Interface edits in an antibody Fv against the copper chaperone PCu(A)C

The starting design is an antibody Fv that sits across strands and adjoining loops of the copper chaperone PCu(A)C from a Gemmatimonadota bacterium. Every structure and binding outcome here is computed, not measured.

Target sequence: MRAPHLPLALLLALGACKSGPPVASATLGDLRITEGFAFRPITPASGAAYFRVRNTGSVADTLLEASSPITKGAMFHGGDMAHVDAIPLPPGGELWLKPGGTHLMLSDYSPRPEAGDSLPVTLRFAHAGSITLKLPVRRYNQ

Starting design: VH: QVQLQQPGTELVKPGASVKLSCKASGYTFTDYFMHWVKQRPGQGLEWIGHIYPEDGETNYNEKFKRMATLTVDKSSSTAYMQLSSLTSEDSAVYYCARISESINTGLAYWGQGTSVTVSS VL: EIQMTQTTSSLSASLGDRVTISCRASQDIELWLNWYQQKPDGTVKLLIYYAKNLASGVPSRFSGSGSGTDYSLTISNLEQEDIATYFCQQNYKLPFTFGGGTKLEIK

The predicted pose of the binder on its target:
Amino acid sequence: MRAPHLPLALLLALGACKSGPPVASATLGDLRITEGFAFRPITPASGAAYFRVRNTGSVADTLLEASSPITKGAMFHGGDMAHVDAIPLPPGGELWLKPGGTHLMLSDYSPRPEAGDSLPVTLRFAHAGSITLKLPVRRYNQ
Amino acid sequence: QVQLQQPGTELVKPGASVKLSCKASGYTFTDYFMHWVKQRPGQGLEWIGHIYPEDGETNYNEKFKRMATLTVDKSSSTAYMQLSSLTSEDSAVYYCARISESINTGLAYWGQGTSVTVSS
Amino acid sequence: EIQMTQTTSSLSASLGDRVTISCRASQDIELWLNWYQQKPDGTVKLLIYYAKNLASGVPSRFSGSGSGTDYSLTISNLEQEDIATYFCQQNYKLPFTFGGGTKLEIK
Repeated sequence: MRAPHLPLALLLALGACKSGPPVASATLGDLRITEGFAFRPITPASGAAYFRVRNTGSVADTLLEASSPITKGAMFHGGDMAHVDAIPLPPGGELWLKPGGTHLMLSDYSPRPEAGDSLPVTLRFAHAGSITLKLPVRRYNQ
Repeated sequence: QVQLQQPGTELVKPGASVKLSCKASGYTFTDYFMHWVKQRPGQGLEWIGHIYPEDGETNYNEKFKRMATLTVDKSSSTAYMQLSSLTSEDSAVYYCARISESINTGLAYWGQGTSVTVSS
Repeated sequence: EIQMTQTTSSLSASLGDRVTISCRASQDIELWLNWYQQKPDGTVKLLIYYAKNLASGVPSRFSGSGSGTDYSLTISNLEQEDIATYFCQQNYKLPFTFGGGTKLEIK
């Protein structure tokens, strides 16, 4: 008559041995967001943030913009530092921002975050909507 | 360099099954969807489906759902497509393909294709 | 599913010509349109993504245009190596669908 209860203890052992630096992960509808982090900006003028997005759904989406309540500006840059407009994510598509490649440039921090802080970044997608990531802040040399 | 290796030809009798392979190299196999595309002689291209190797998640074109099955072997970095109950309409070249790793949204890497011939 | 139509199945042109290949979608696909080149040996290459963007390593004589349901691939200054079949493809919604192809021949 009632739906059976699923045991919740079954999967708690997963991920117990994660070694590398912490990363942010999130799910927004059919989008899977992983590998999120930022470097501590050297000056309040600018710093970089990184993440990965996969579209596992059946409908295309577009990453339209990013923002943070502690910065005045945010824009996507290619590895050549050229401005990149909105980023398409077709079904089965992905975007992987990583050091040396495409990245999120945040500008005019107030305050500048410290290593170990969480940097809030809101991503706005055309189809899936918005989500706020809490990016772990790393020191350079890590 | 990214390479997708496929065998060149397969001869199959009507009603039989065939399992086509696509061996990937030059990248982390589990990081990207693998796509499969059909092309009949002198005809256009048809998307069959795709699979995410990390967890086996699939989407199929409904047209092929009853005859195509996508699987992977992570240990050998190989994607497979099994085609069952073959008819002469299934004689075609079958490609595997992958998207670019940048903000490119198209299928940037293609195998050479396997030519399947179904004849009695 | 979204139907993609290339009404011209073959096209002949001379070296140095400017050619335009058309593609129509059965509904608005919001620029989610790619172009592929298939050489006579079967090799497939991505030329244009998201309607207008040139893929890496593709000569600048190729360009894409259009919006909504109507899209075009233009080849300026046609070269011998451009002998191929050209396919449009939508990646707005699954299943992905391709146009029927336009075979380009040099006179």

Numbering is sequential along each chain, and residues without a chain label belong to the target. Heavy-chain Asp31 forms a salt bridge with Arg52, heavy-chain Tyr52 hydrogen-bonds to Arg54, and heavy-chain Phe33 lies against Thr56 and Gly92. Heavy-chain Thr105 and light-chain Trp32, Tyr50, Asn91 and Phe96 gather around the target's Pro88, Pro90 and Pro91. Light-chain Tyr92 and Leu94 make backbone-to-backbone hydrogen bonds with the target's Ala60 and Ser58, respectively.

In silico, the round 1 edits, heavy-chain Y52I and light-chain N91D/Y92W, should lower affinity relative to this first parent. Heavy-chain Ile52 rests on Thr56 and lacks the tyrosine's hydrogen bond to Arg54. Light-chain Asp91 stays against Pro90, while light-chain Trp92 keeps the backbone bond to Ala60 and adds packing there. The lost bond or a charge beside nonpolar proline could be responsible.

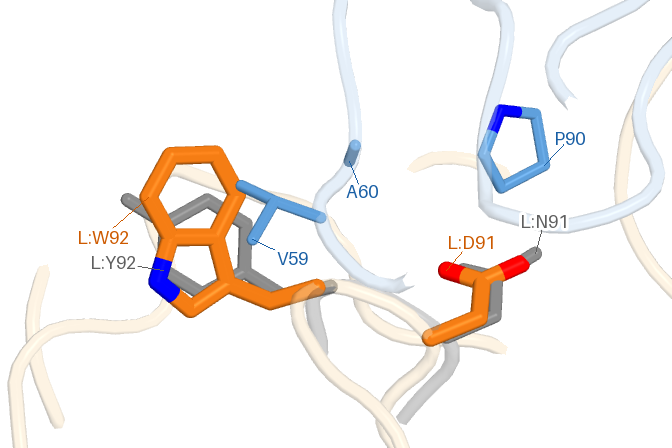
Light-chain N91D/Y92W is shown with target Val59, Ala60 and Pro90, with old side chains gray, new ones orange and target residues blue. Dashes in these pictures mark polar contacts in a single prediction; some don't hold up in repeat predictions, and the text doesn't count them.

Judged against the parent, heavy-chain E57D/I99V in round 2 confers diminished predicted binding. Heavy-chain Glu57 lies against Thr56, whereas the shorter aspartate only grazes Arg54. Heavy-chain Val99 loses the isoleucine's faint contact with Gly92 and Gly93. Shortening both side chains plausibly loosens the fit.

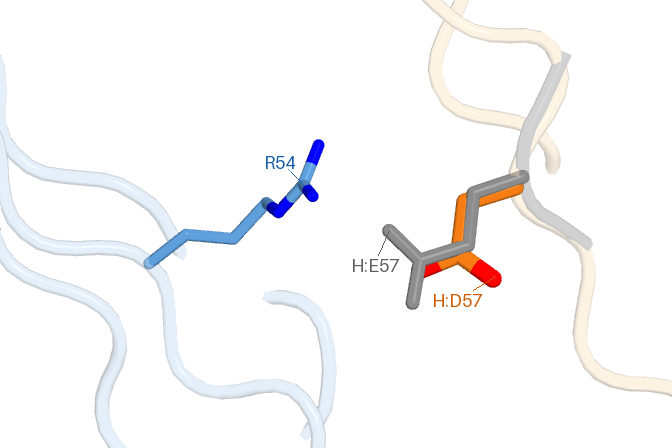
Heavy-chain E57D is shown beside target Arg54, with the old binder laid onto the new pose.

For heavy-chain T105S with light-chain Y92V in round 3, the takeaway is that modeled binding holds steady. Heavy-chain Ser105 keeps Pro90 but gives up Pro88. Light-chain Val92 retains the bond to Ala60, as suits an interaction made through the backbone. The starting design remains the parent.

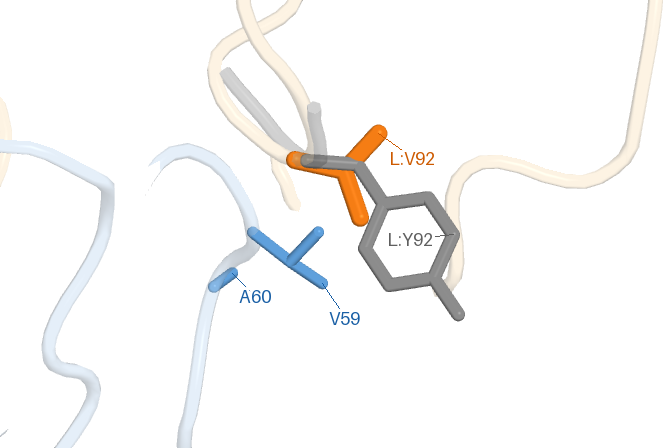
Light-chain Y92V is shown with target Val59 and Ala60.

In round 4, heavy-chain F33H with light-chain N91I/L94N should, by computation, lower affinity sharply. In the parent, heavy-chain Phe33 covers Thr56 and Gly92, light-chain Asn91 meets Pro90, and light-chain Leu94 meets Ser58 and Pro91. The variant cannot be placed reliably on the target, so its contacts offer no explanation.

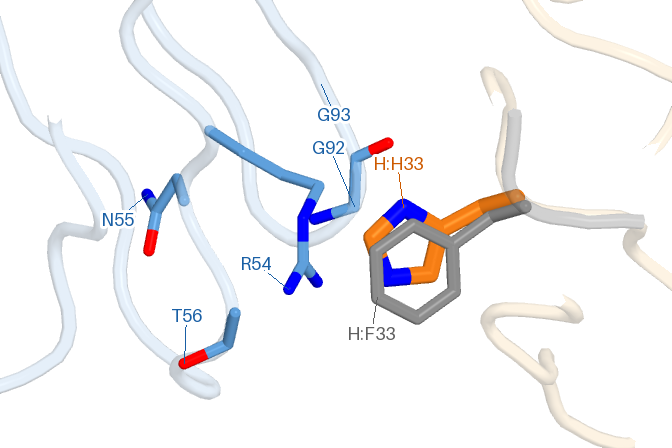
Heavy-chain F33H is shown with target Arg54, Asn55, Thr56, Gly92 and Gly93.

Compared with the parent, heavy-chain T105L with light-chain N91F/L94G in round 5 gives much weaker predicted binding. All the replaced residues touch the target's proline patch, and the new binding geometry is again uncertain. Larger side chains might crowd Pro90 while glycine loosens the light-chain loop, but this is conjecture.

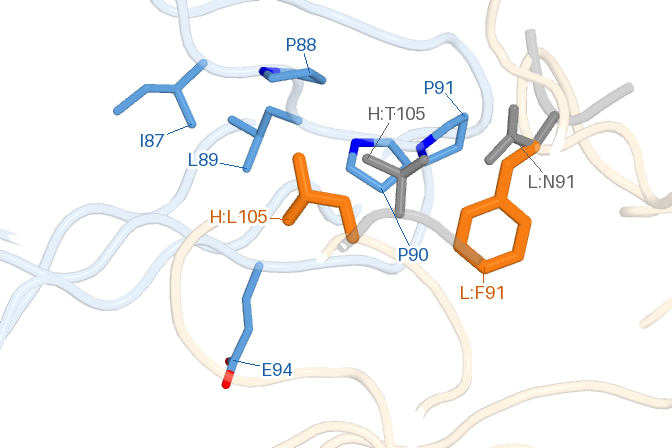
Heavy-chain T105L and light-chain N91F are shown with target Ile87 through Pro91 and Glu94.

The result for heavy-chain F33G/I103Y in round 6 is that predicted binding improves. Heavy-chain Gly33 gives up the packing on Thr56 and Gly92, and heavy-chain Tyr103 only brushes Pro88, where isoleucine also brushed Val84, Ile87 and Leu95. The Fv shifts, bringing heavy-chain His50 against Gly92 and letting heavy-chain Tyr52 hydrogen-bond to that residue's backbone. Heavy-chain Asp31 trades its salt bridge with Arg52 for one with Lys98. The gain may therefore come from repositioning, and this variant becomes the parent.

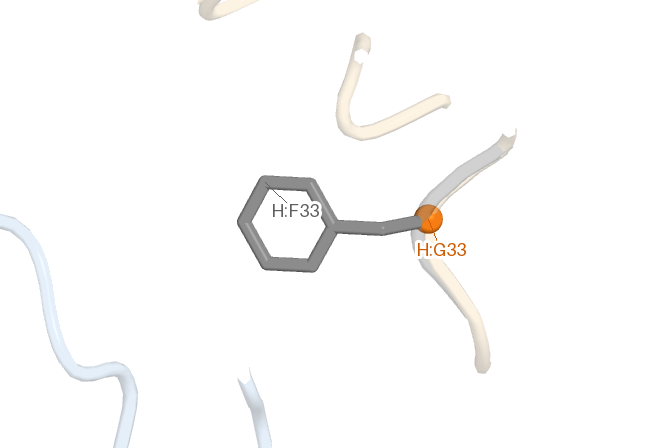
Heavy-chain F33G is shown with the old binder laid onto the new pose and no target residue near enough to draw.

In silico, heavy-chain G33Y/I99L with light-chain N91V in round 7 should raise affinity. Where glycine made no lasting contact, heavy-chain Tyr33 lies against Arg54 and Gly92 and hydrogen-bonds to the arginine. Light-chain Val91 turns a glancing contact with Pro90 into packing, while heavy-chain Leu99 skims Pro90 through Gly93 instead of Glu94. The pose shifts again, and heavy-chain Ser102 reaches Leu95 and the backbone of Trp96. A hydroxyl-bearing ring suits arginine and a small nonpolar group suits proline, although neither effect is isolated. All three edits carry forward.

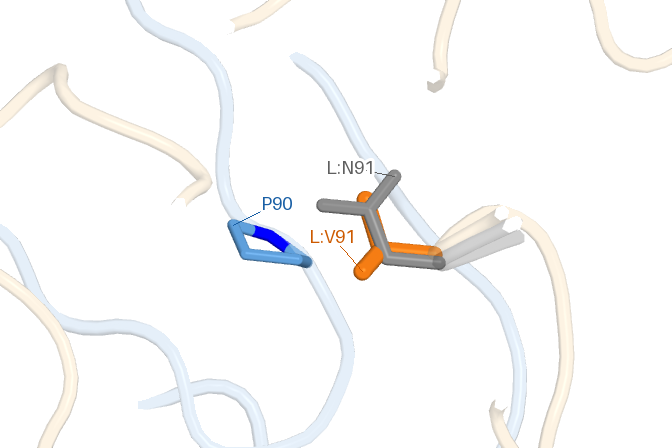
Light-chain N91V is shown with target Pro90.

Judged against this parent, heavy-chain Y52F/L99K with light-chain L94S in round 8 confers greatly diminished binding in the model. Heavy-chain Phe52 still meets Arg54, but heavy-chain Lys99 finds no stable partner. Light-chain Ser94 keeps the Ser58 backbone bond while losing Pro91. Light-chain Val91 also leaves Pro90, and heavy-chain Ser102 leaves Leu95 and Trp96. New salt bridges to Arg32 and Arg52 apparently fail to compensate for the lost packing.

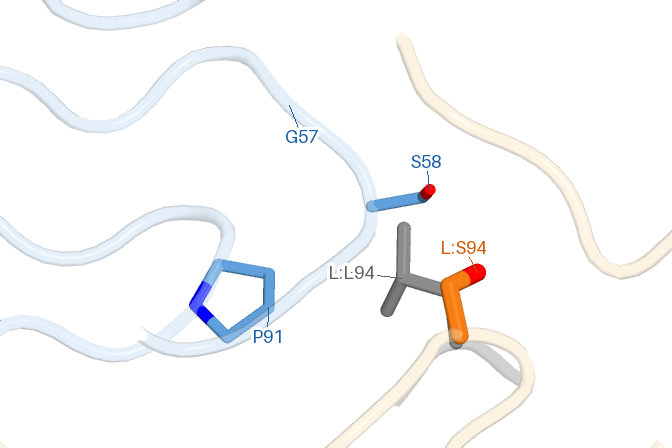
Light-chain L94S is shown with target Gly57, Ser58 and Pro91.

For heavy-chain H50V/Y52W/S102H in round 9, the prediction is that binding deteriorates. Heavy-chain Trp52 extends its packing from Arg54 to Arg52, but heavy-chain Val50 loses the histidine's light touch on Pro91 and Gly92. Heavy-chain His102 keeps neither the Leu95 contact nor the Trp96 backbone bond. Other contacts form nearby, so the cause of the decline is unclear.

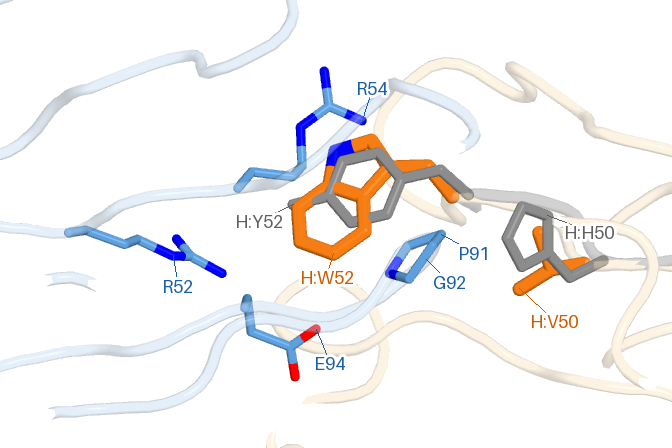
Heavy-chain H50V/Y52W is shown with target Arg52, Arg54, Pro91, Gly92 and Glu94.

By computation, heavy-chain Y33H/Y52T/L99V in round 10 should lower affinity greatly. Heavy-chain His33 retains Gly92 but loses Arg54, and heavy-chain Thr52 and Val99 make no persistent contact. Heavy-chain Asp31 also loses its hydrogen bond and salt bridge to Arg52. Removing both tyrosines from around Arg54 probably undermines this side of the interface. The round 7 design remains the parent.

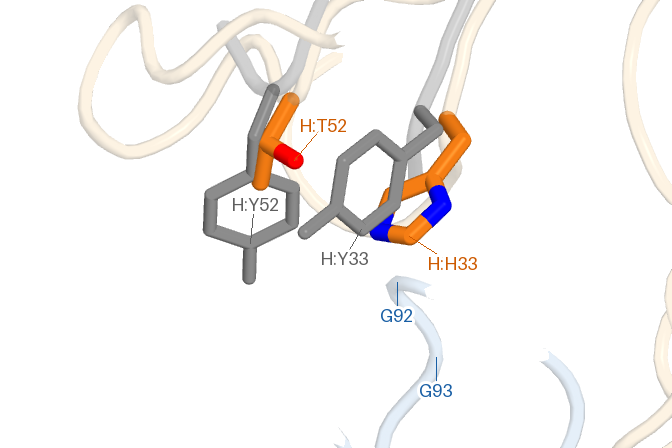
Heavy-chain Y33H/Y52T is shown with target Gly92 and Gly93, with the old binder laid onto the new pose.

Relative to the parent, heavy-chain Y32H with light-chain W32F in round 11 confers improved predicted binding. Heavy-chain His32 grazes Glu94, just as tyrosine did. Light-chain Phe32 keeps Ala60, Pro88 and Pro90 while releasing Asp61 and Leu89. Nearby, light-chain Glu30 gains a hydrogen bond to His127, and light-chain Tyr92 settles against Val59 and Ala60, although heavy-chain salt bridges to Arg52 and Arg54 are lost. The smaller ring may let the light chain seat more closely, but the edits are not tested separately. Both pass into the new parent.

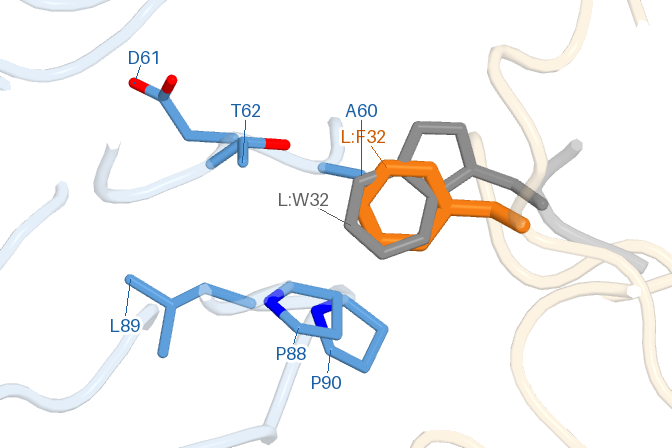
Light-chain W32F is shown with target Ala60 through Thr62 and Pro88 through Pro90.

The takeaway for heavy-chain H32Y/Y103E with light-chain E30L in round 12 is that computed binding holds steady. The restored heavy-chain Tyr32 still only grazes Glu94. Heavy-chain Glu103 loses the tyrosine's packing on Ile87, and light-chain Leu30 loses the His127 bond. Salt bridges from heavy-chain Asp31 to Arg52 and from heavy-chain Glu57 to Arg54 may offset these losses. The edits are not kept.

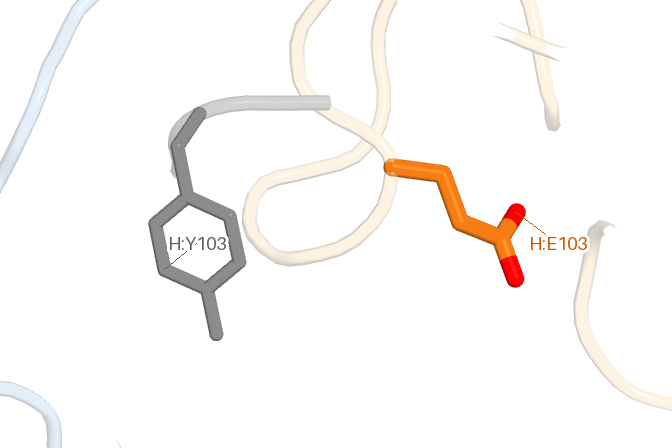
Heavy-chain Y103E is shown with the old binder laid onto the new pose and no target residue within drawing range.

In silico, heavy-chain S102G/Y103I/L107F in round 13 should not appreciably alter affinity. Heavy-chain Gly102 loses the bond to the Trp96 backbone, heavy-chain Ile103 preserves the Ile87 contact, and heavy-chain position 107 has no lasting target contact with either side chain. The serine's hydrogen bond thus appears dispensable in this combination.

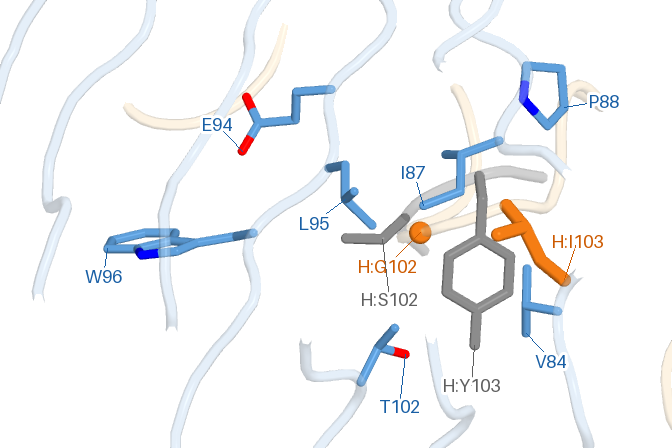
Heavy-chain S102G/Y103I is shown with target residues including Ile87, Glu94, Leu95 and Trp96.

Judged against the same parent, heavy-chain Y103K with light-chain N53S/L94N in round 14 confers essentially no change in predicted binding. Heavy-chain Lys103 exchanges packing on Ile87 for glancing contacts in that area, and light-chain position 53 stays out of contact. Light-chain Asn94 reproduces the leucine's backbone bond to Ser58 and its packing on Ser58 and Pro91. Its tolerance here suggests that light-chain L94N alone may not explain round 4, although the parent differs.

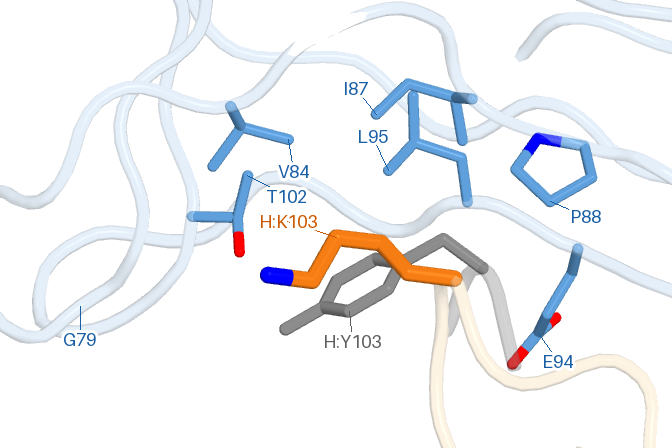
Heavy-chain Y103K is shown with target residues including Val84, Ile87, Pro88, Glu94 and Thr102.

For heavy-chain Y52K/E57G/S102Y in round 15, the finding is that modeled binding stays about level. Heavy-chain Lys52 replaces a hydrogen bond to Arg52 and packing on Arg54 with a positive charge near the similarly charged Arg54. Heavy-chain Gly57 loses only a faint contact with Arg32. Heavy-chain Tyr102 trades the Trp96 backbone bond for packing on that residue and a hydrogen bond to Lys98. These contacts, with a new salt bridge from heavy-chain Glu54 to Arg54, may balance the repulsion.

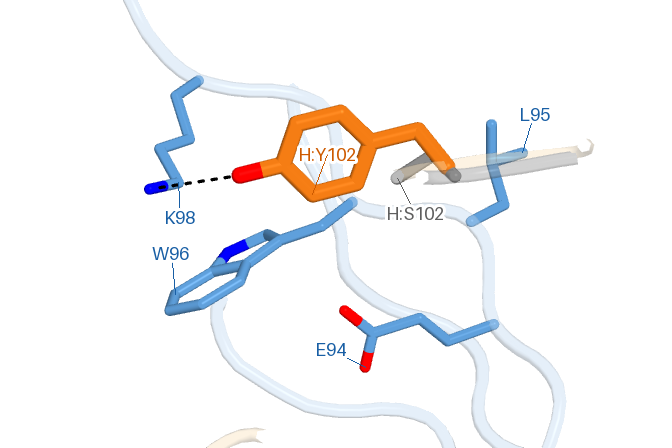
Heavy-chain S102Y is shown with target Glu94, Leu95, Trp96 and Lys98.

In round 16, heavy-chain Y103F with light-chain Y92F is computed to leave affinity about the same. Heavy-chain Phe103 spreads from Ile87 onto Met81, Leu95 and Thr102, and the contacts do not explain why this brings no gain. Light-chain Phe92 preserves the tyrosine's interactions with Val59 and Ala60, suggesting that the hydroxyl is unnecessary. The parent is retained.

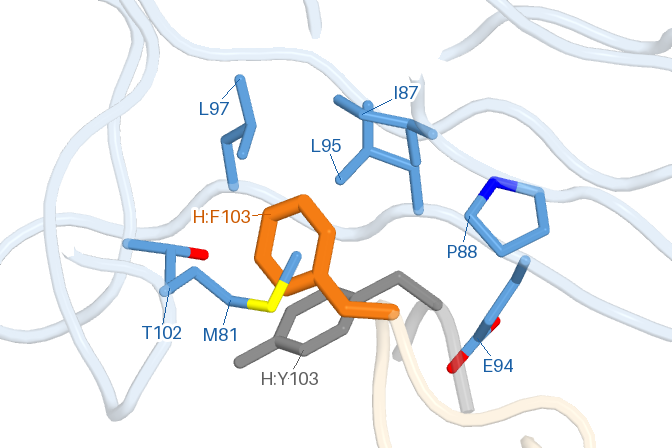
Heavy-chain Y103F is shown with target residues including Met81, Ile87, Leu95 and Thr102.

The best design overall is that of round 11, which differs from the start by heavy-chain Y32H/F33Y/I99L/I103Y and light-chain W32F/N91V. Its predicted binding is far better than the starting design's, and its interface is modeled with confidence.

Final design: VH: QVQLQQPGTELVKPGASVKLSCKASGYTFTDHYMHWVKQRPGQGLEWIGHIYPEDGETNYNEKFKRMATLTVDKSSSTAYMQLSSLTSEDSAVYYCARLSESYNTGLAYWGQGTSVTVSS VL: EIQMTQTTSSLSASLGDRVTISCRASQDIELFLNWYQQKPDGTVKLLIYYAKNLASGVPSRFSGSGSGTDYSLTISNLEQEDIATYFCQQVYKLPFTFGGGTKLEIK

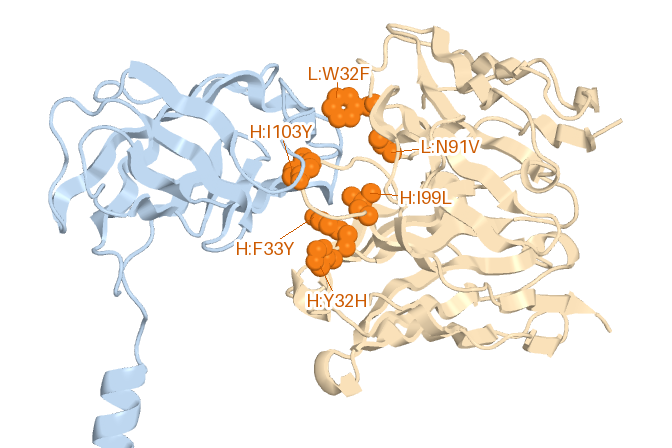
The final complex is shown with the target pale blue, the binder pale orange and the side chains that differ from the start as orange spheres.

The predictions favor a binder that covers the target's Pro88, Pro90 and Pro91 with closely fitting, largely nonpolar groups, here light-chain Phe32, Tyr50, Val91 and Phe96 and heavy-chain Thr105. Light-chain positions 92 and 94 supply backbone bonds to Ala60 and Ser58 and accept several side chains, with leucine or asparagine at light-chain 94 also reaching Pro91. Around Arg52, Arg54 and Gly92, the favored arrangement is heavy-chain Asp31, Tyr33 and Tyr52, with leucine at heavy-chain 99. Heavy-chain position 103 tolerates aromatic, aliphatic and charged residues, and heavy-chain 102 accepts serine, glycine or tyrosine.

The predictions disfavor combinations containing histidine at heavy-chain 33, valine or lysine at heavy-chain 99, aspartate, isoleucine or phenylalanine at light-chain 91, or glycine or serine at light-chain 94. Replacing heavy-chain Tyr52 accompanies weaker predicted binding in every case except the lysine combination. Because every round changes several residues, these preferences are inferences from edits made together.